Substitutions at the interface between an antibody Fv and SWC7

The target is SWR1-complex protein 7 (SWC7) from Kluyveromyces lactis, and the binder is an antibody Fv. Every structure and outcome here comes from computational prediction, and none has been confirmed by experiment.

Target sequence: MSTQNDSIALLLLQITLYHQQELAHADSSLSLDELLVEPIVDNTVVEKFTSHSMVQIYAPELAPLNIRSIKGLISDLFTNTNIQEPKNLITLANHYYSERLNYLQEEKIPELIQQMKDEYRKLAE

Starting design: VH: EVQLVESGGGLVQPGGSLRLSCAASGFTFSSYSMNWVRQAPGKGLEWVSYISSDSDYIYYADSVKGRFTISRDNAKNSLSLQMNSLRDEDTAVYYCARESTSVTGWYHTYYGMDVWGQGTTVTVSS VL: DIQMTQSPSSVSASVGDRVTITCRASQGIRSWLAWYQQKPGKAPKFLIYKASSLQSGVPSRFSGSGSGTDFTLTISSLQPEDFATYYCQQANRYPYTFGGGTKVEIK

Predicted starting complex, target first:
Amino acid sequence: MSTQNDSIALLLLQITLYHQQELAHADSSLSLDELLVEPIVDNTVVEKFTSHSMVQIYAPELAPLNIRSIKGLISDLFTNTNIQEPKNLITLANHYYSERLNYLQEEKIPELIQQMKDEYRKLAE
Amino acid sequence: EVQLVESGGGLVQPGGSLRLSCAASGFTFSSYSMNWVRQAPGKGLEWVSYISSDSDYIYYADSVKGRFTISRDNAKNSLSLQMNSLRDEDTAVYYCARESTSVTGWYHTYYGMDVWGQGTTVTVSS
Amino acid sequence: DIQMTQSPSSVSASVGDRVTITCRASQGIRSWLAWYQQKPGKAPKFLIYKASSLQSGVPSRFSGSGSGTDFTLTISSLQPEDFATYYCQQANRYPYTFGGGTKVEIK
């Protein structure tokens, strides 16, 4: 249950993060720094999440959720995730990614973990 | 070997249509955003259009908006550009170009275009 | 739209010379600038991303610098294979825009 929740949380955070990047790149009145803390959640985010194969297969109870419920899930991630860093989409995604890799650490590659952390840091610049 | 190969260029009259194709090989096409970039004879580079890996984010240069349609088929590793209502100023070499991305593919890095095809020539002339 | 102004439009140089090409953005683009090399009849080749990071396989004589609005590509010791046209490109906003190009010719 917690492993499924971590993978689903990471998926929702990734979809939401990518959406903010594209919105900010397309609209000069939007600030990515602000969107990372208070993301715009619209039908694009909802449709990408609820139609995703991971949701359909591993969390089918989430597939019929509407935009209000998806906004609630994102709000819950901000409220309930315990991390030391200031909370934003990047630091939350890093947390769930690290939690995921910790479960796989006995099977998985340390250099992949380092590579992914470097990519997140480059995005935050 | 990472490769992009464009096709579908040719001679067309103003107001006509062409469909360009780009065949991708040697990499996981479905993990990369793609661009079309054109170069008129003796001129510089002009970005034409962008499509995200899942087709959910699509953008056009103002000069082609409403006339050109970018699309992709990830099952066939192909990128397309449908060009309608062609004008003399659309005469160019058209390149497909792969957007550089991180290993994870979870976010857009905006690094630029790291792999380019050799181009296909479109000539719009009466 | 963000306009990119490259200078000079051309430069004549000898093998071994230090060549500097500048690129200026009409508004701030942070460090989201790429450099490309294009030889006649060929597709552009990706050189530099994020203003200063060398793409894999690019010789160390190429370097980039700058942030905000003013950017520089430097070739520290020009080689025969470096005669080409060079383009900058911003990736800070859609539409992506290129500079007008700088042609590097042998003196």

Numbering is sequential along each chain. The starting design sits mainly along the target helix carrying Y18, Q21, E22 and H25. In heavy-chain CDR-H2, Y57 lies against target Y18, H19 and E22, while D54 and D56 form salt bridges with target K48. In heavy-chain CDR-H3, W106 rests on target L10, Q14 and Y97, and both H108 and Y110 hydrogen bond to target E22. The light-chain contacts cluster around target H25, which meets the ring of W32 and bonds to the backbones of A91, N92 and Y94. This design is the first running best.

1. Heavy-chain W106L+H108T with light-chain N92T probably ranks lower than the starting design, which stays in place. Heavy-chain L106 keeps target Y97 and meets N94, but no longer reaches L10 and Q14 as the broad tryptophan ring does. Heavy-chain T108 gives up the histidine's hydrogen bond to target E22, although heavy-chain Y50 gains one. Light-chain T92 retains the backbone bond to target H25. Either smaller heavy-chain residue could account for the likely loss.

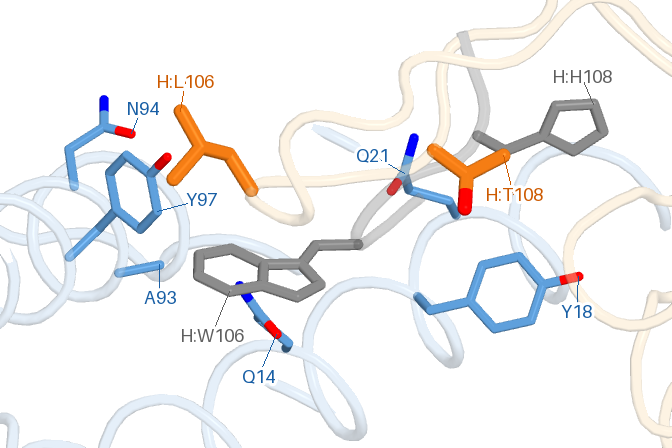
Heavy-chain W106L+H108T, with old side chains in gray and new ones in orange, is shown near target Q14, Y18, Q21 and Y97 in blue, the old binder overlaid on the new pose. Each close-up shows one of several predicted models, with close polar atoms joined by dashes; the text counts only contacts that most of the models share.

2. Heavy-chain Y57L with light-chain A91Q is predicted to bind far worse and is discarded. The variant cannot be placed reliably on the target, so its contacts are unknown. Leucine lacks both the ring that covers the target helix and the hydroxyl available to bond with target H19. Glutamine adds bulk where the light-chain backbone approaches target H25. Either change could plausibly upset the fit.

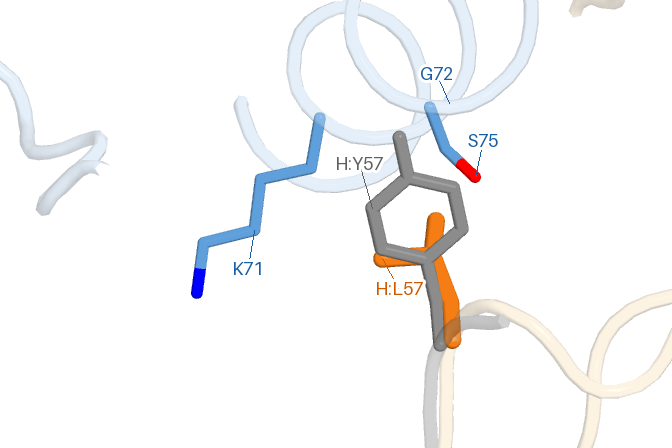
Heavy-chain Y57L is shown with target K71, G72 and S75, the old binder overlaid on the new pose.

3. Heavy-chain Y107L+T109E with light-chain N92D ranks higher and becomes the running best. Where heavy-chain Y107 touches target L17, the leucine settles against target Q21 and I90, a surface that may suit its branched, nonpolar shape. Heavy-chain W106 gains a hydrogen bond to target N94, and heavy-chain Y57 reaches target T44. Heavy-chain position 109 makes no lasting contact before or after, and light-chain D92 keeps its backbone bond. The gain comes despite lost bonds from heavy-chain H108 to target E22 and from light-chain A91 to target H25, and no single substitution can be credited.

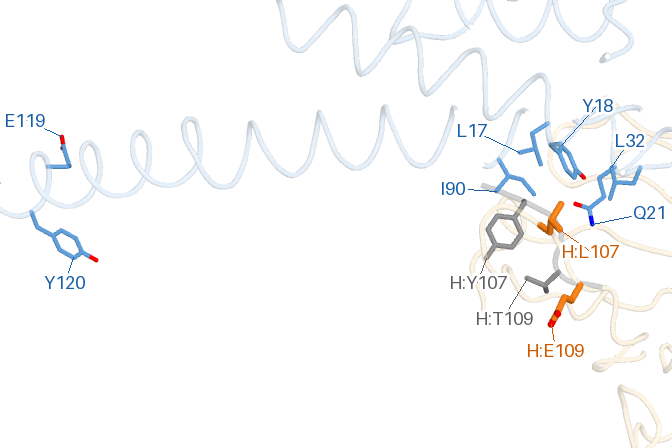
Heavy-chain Y107L+T109E appears with target residues including L17, Q21 and I90.

4. Heavy-chain S33N with light-chain D92Y+Y94W gives a predicted loss and is not kept. Light-chain W94 still lies against target H25 and A26, but loses the tyrosine's hydrogen bond to target E22 and its backbone pairing with H25. Light-chain Y92 also loses its bond to that histidine, while heavy-chain N33 only grazes target Y18. A larger ring seems a poor exchange for these hydrogen bonds.

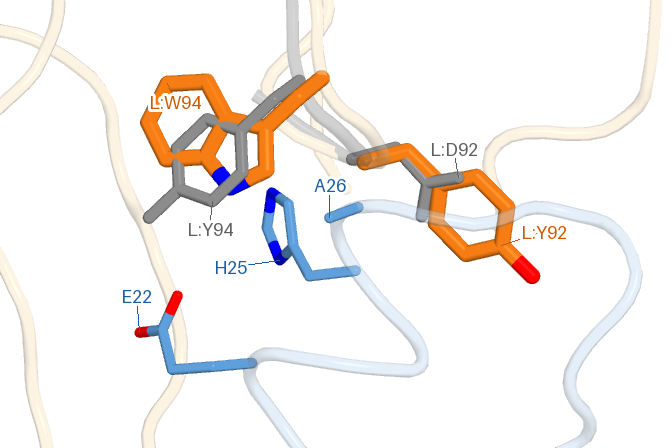
Light-chain D92Y+Y94W is shown beside target E22, H25 and A26.

5. Heavy-chain W106Y with light-chain R93N is a poorer predicted binder, so the running best stands. The tyrosine hydrogen bonds to target N94 and Y120 but abandons target L10, Q14 and Y97. Light-chain N93 rests on target S28, which the arginine only brushes. The new polar contacts may not repay the loss of the surface that tryptophan covers.

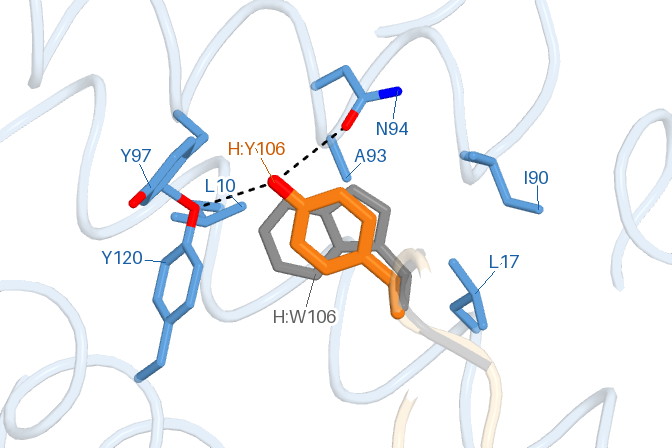
Heavy-chain W106Y is drawn among target residues including L10, N94, Y97 and Y120.

6. Heavy-chain S33N with light-chain D92N is predicted to strengthen binding, and both substitutions are carried forward. The restored light-chain N92 keeps the backbone bond to target H25, light-chain A91 regains its own, and light-chain R93 settles on target S28. Heavy-chain N33 lightly touches target Y18, where serine has no stable contact. Removing the negative charge may help seat CDR-L3, although the heavy-chain change may also contribute.

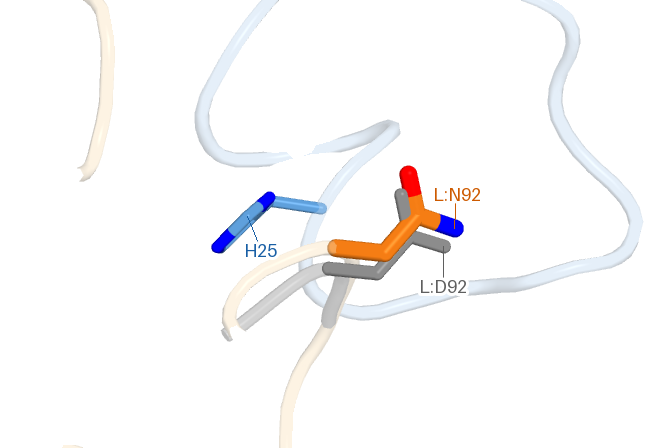
Light-chain D92N is shown next to target H25.

7. Heavy-chain Y110W with light-chain N92Y ranks about level with the running best and is not adopted. The tryptophan trades a hydrogen bond to target E22 for broader packing across target Q21, E22 and H25, and heavy-chain Y50 picks up a bond to the glutamate. Light-chain Y92 preserves the backbone bond to target H25. The exchanges appear to balance.

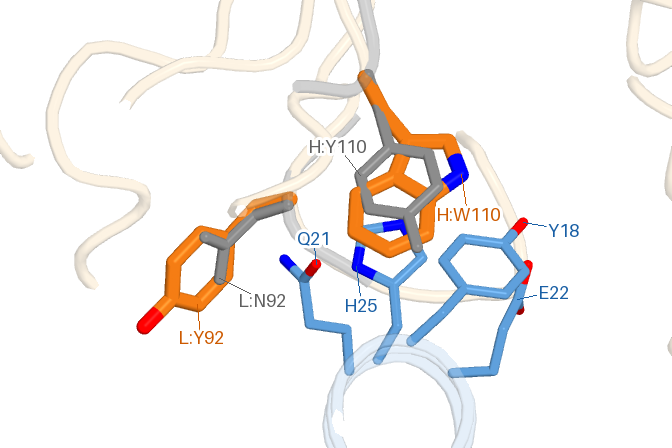
Heavy-chain Y110W and light-chain N92Y appear with target Y18, Q21, E22 and H25.

8. Heavy-chain S102K leaves predicted binding essentially unchanged and is set aside. Neither serine nor lysine holds a contact with the target, so the added charge apparently finds no partner. Contacts shift elsewhere, including a new bond from heavy-chain Y59 to the backbone of target E22, with no evident net effect.

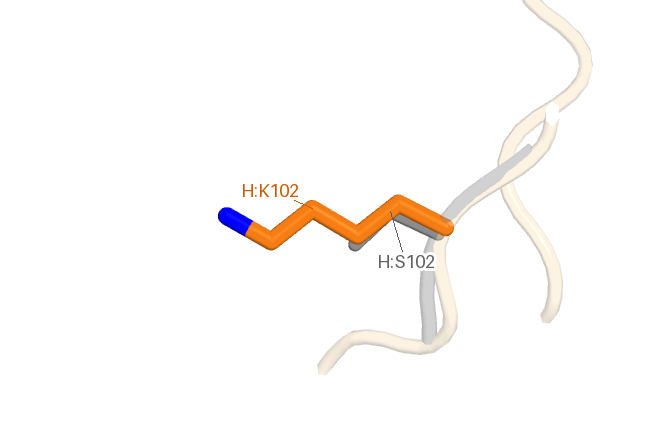
Heavy-chain S102K is shown with no target residue near enough to draw.

9. Heavy-chain H108Q+Y110W is predicted to bind about equally well, and the running best holds. Like histidine, heavy-chain Q108 leans on target Y18 and bonds through its backbone to target Q21, suggesting that the imidazole ring is dispensable. Heavy-chain W110 again exchanges a hydrogen bond for wider packing.

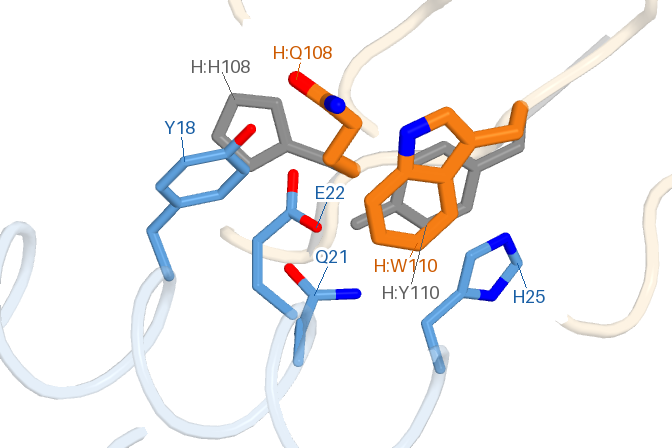
Heavy-chain H108Q+Y110W is drawn with target Y18, Q21, E22 and H25.

10. Light-chain N92Y alone brings neither a predicted gain nor a loss and is not retained. The bond to target H25 comes from the backbone, which probably explains why such different side chains serve. This tolerance also points to light-chain Y94W as the likelier source of the loss in variant 4.

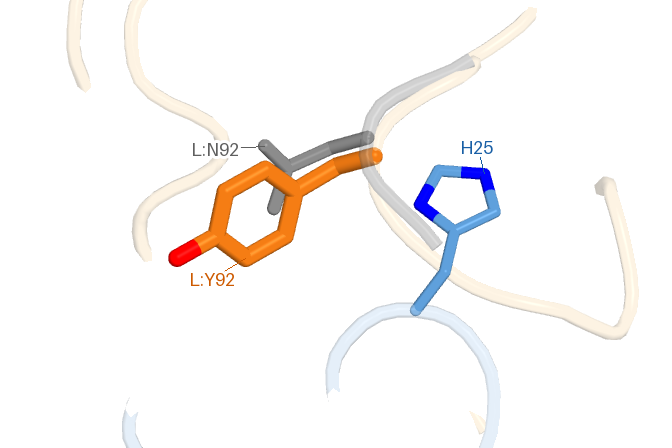
Light-chain N92Y is shown beside target H25.

11. Heavy-chain S52N+S100L+Y110W ranks slightly higher and becomes the running best. Heavy-chain W110 spreads over target Q21, E22 and H25, and heavy-chain Y50 again bonds to the glutamate. Heavy-chain N52 skims target E22 as well as Y18, while heavy-chain position 100 remains without a stable contact. Since the earlier Y110W variants rank level, the small gain may involve the other substitutions, but the contacts do not clearly explain it.

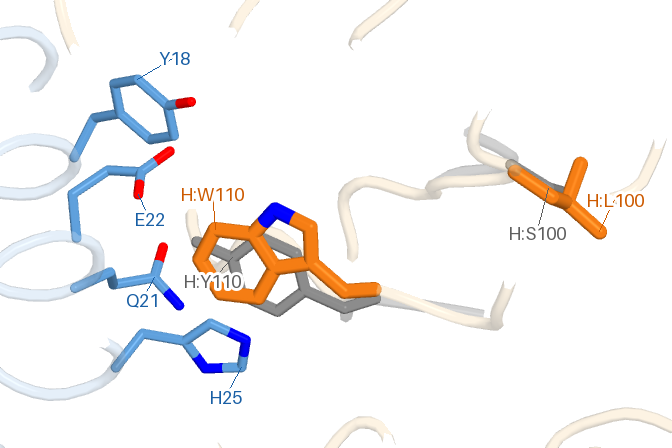
Heavy-chain S100L+Y110W appears with target Y18, Q21, E22 and H25.

12. Heavy-chain W106I+H108L with light-chain W32N is predicted to weaken binding and is dropped. Heavy-chain I106 reaches target L17 but loses target L10 and Q14 and the hydrogen bond to N94. Light-chain N32 gives up the ring contact with target H25, whereas heavy-chain L108 keeps the histidine's contacts. Removing one or both tryptophans is the likeliest cause.

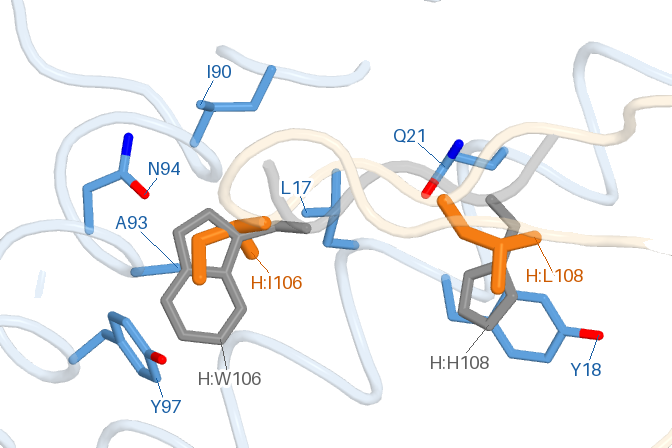
Heavy-chain W106I+H108L is shown near target L17, Y18, Q21, N94 and Y97, the old binder overlaid on the new pose.

13. Heavy-chain N52S+E99D+L100S produces a slight predicted loss and is not kept. Heavy-chain S52 lacks the asparagine's faint contacts with target Y18 and E22, and the other two positions have no lasting target contact in either form. Those faint contacts may matter, or the shape of CDR-H3 may change indirectly.

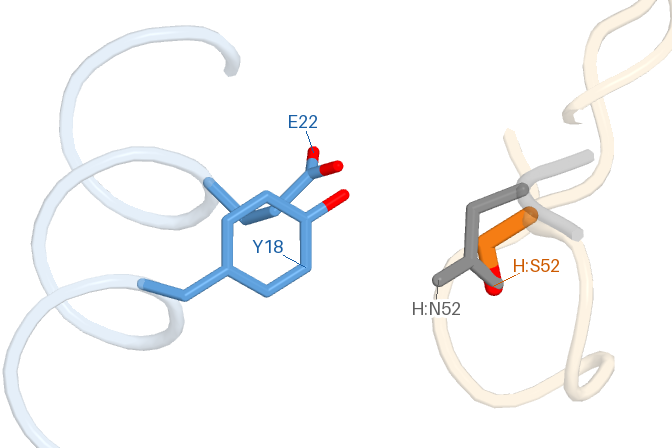
Heavy-chain N52S is drawn with target Y18 and E22.

14. Heavy-chain L100S+H108Q ranks about the same, leaving the running best in place. Glutamine again preserves the contacts with target Y18 and Q21, and heavy-chain position 100 still does not engage the target. Leucine there thus seems unimportant, which makes heavy-chain N52S or E99D the more plausible cause of the dip in variant 13.

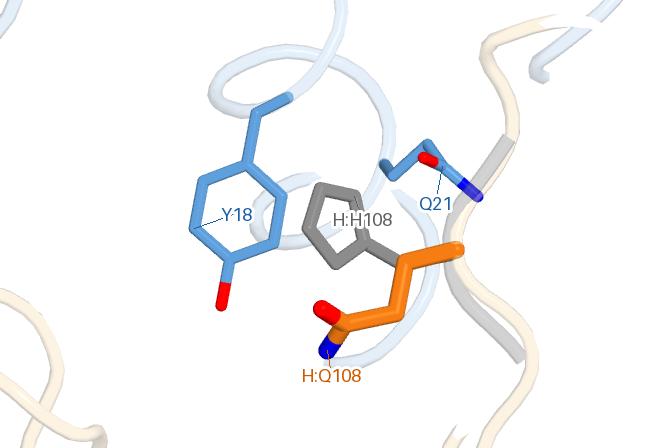
Heavy-chain H108Q is shown with target Y18 and Q21.

15. Light-chain W32Q is an equally good predicted binder, or nearly so, and is not adopted. The ring contact with target H25 disappears, as do the bonds from light-chain A91 to target H25 and from light-chain R93 to target A24, while heavy-chain W106 gains target L17. The contacts do not explain why this costs so little. The result does suggest that heavy-chain W106I is the more damaging tryptophan replacement in variant 12.

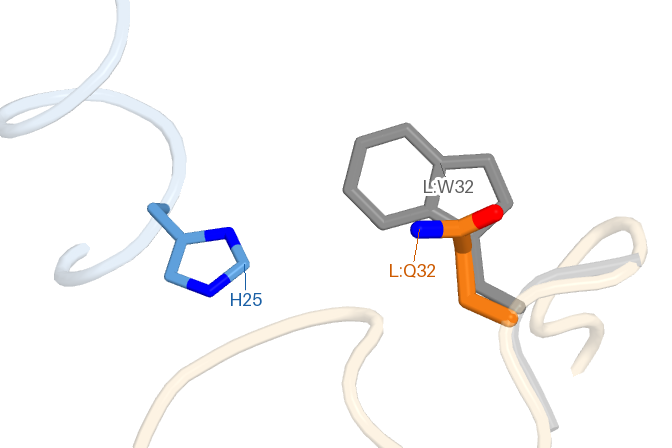
Light-chain W32Q appears with target H25.

The best design overall is variant 11, which is predicted to bind far better than the start and has a confidently modelled interface. It carries heavy-chain S33N+S52N+S100L+Y107L+T109E+Y110W with the original light-chain sequence.

Final design: VH: EVQLVESGGGLVQPGGSLRLSCAASGFTFSSYNMNWVRQAPGKGLEWVSYINSDSDYIYYADSVKGRFTISRDNAKNSLSLQMNSLRDEDTAVYYCARELTSVTGWLHEWYGMDVWGQGTTVTVSS VL: DIQMTQSPSSVSASVGDRVTITCRASQGIRSWLAWYQQKPGKAPKFLIYKASSLQSGVPSRFSGSGSGTDFTLTISSLQPEDFATYYCQQANRYPYTFGGGTKVEIK

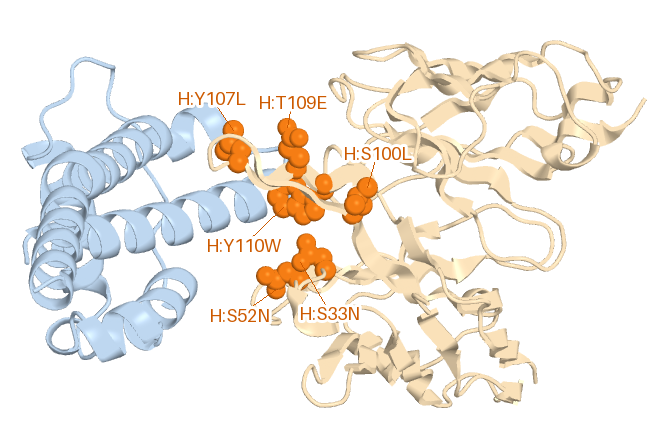
The whole final complex is shown with the target in pale blue, the binder in pale orange and the side chains that differ from the start as orange spheres.

Against SWC7, the predictions favor a binder that covers the target helix from Y18 to A26 with aromatic side chains and offers hydrogen bonds to target E22 and H25. They favor tryptophan at heavy-chain 106, spanning target L10, Q14 and Y97, and tyrosines at heavy-chain 57 and light-chain 94, which combine packing with hydrogen bonding. Replacing these three is best avoided, although each is changed only alongside other residues, and the same caution applies to enlarging light-chain A91. Heavy-chain D54 and D56 supply acidic partners for target K48, but are never varied.

Leucine at heavy-chain 107, against target I90, belongs to a favored combination, and heavy-chain 110 accepts tyrosine or tryptophan. Heavy-chain 108 and light-chain 92 bond through their backbones and allow more than one side chain, while light-chain 32 tolerates glutamine. A positive charge at heavy-chain 102, away from the target, offers no predicted benefit.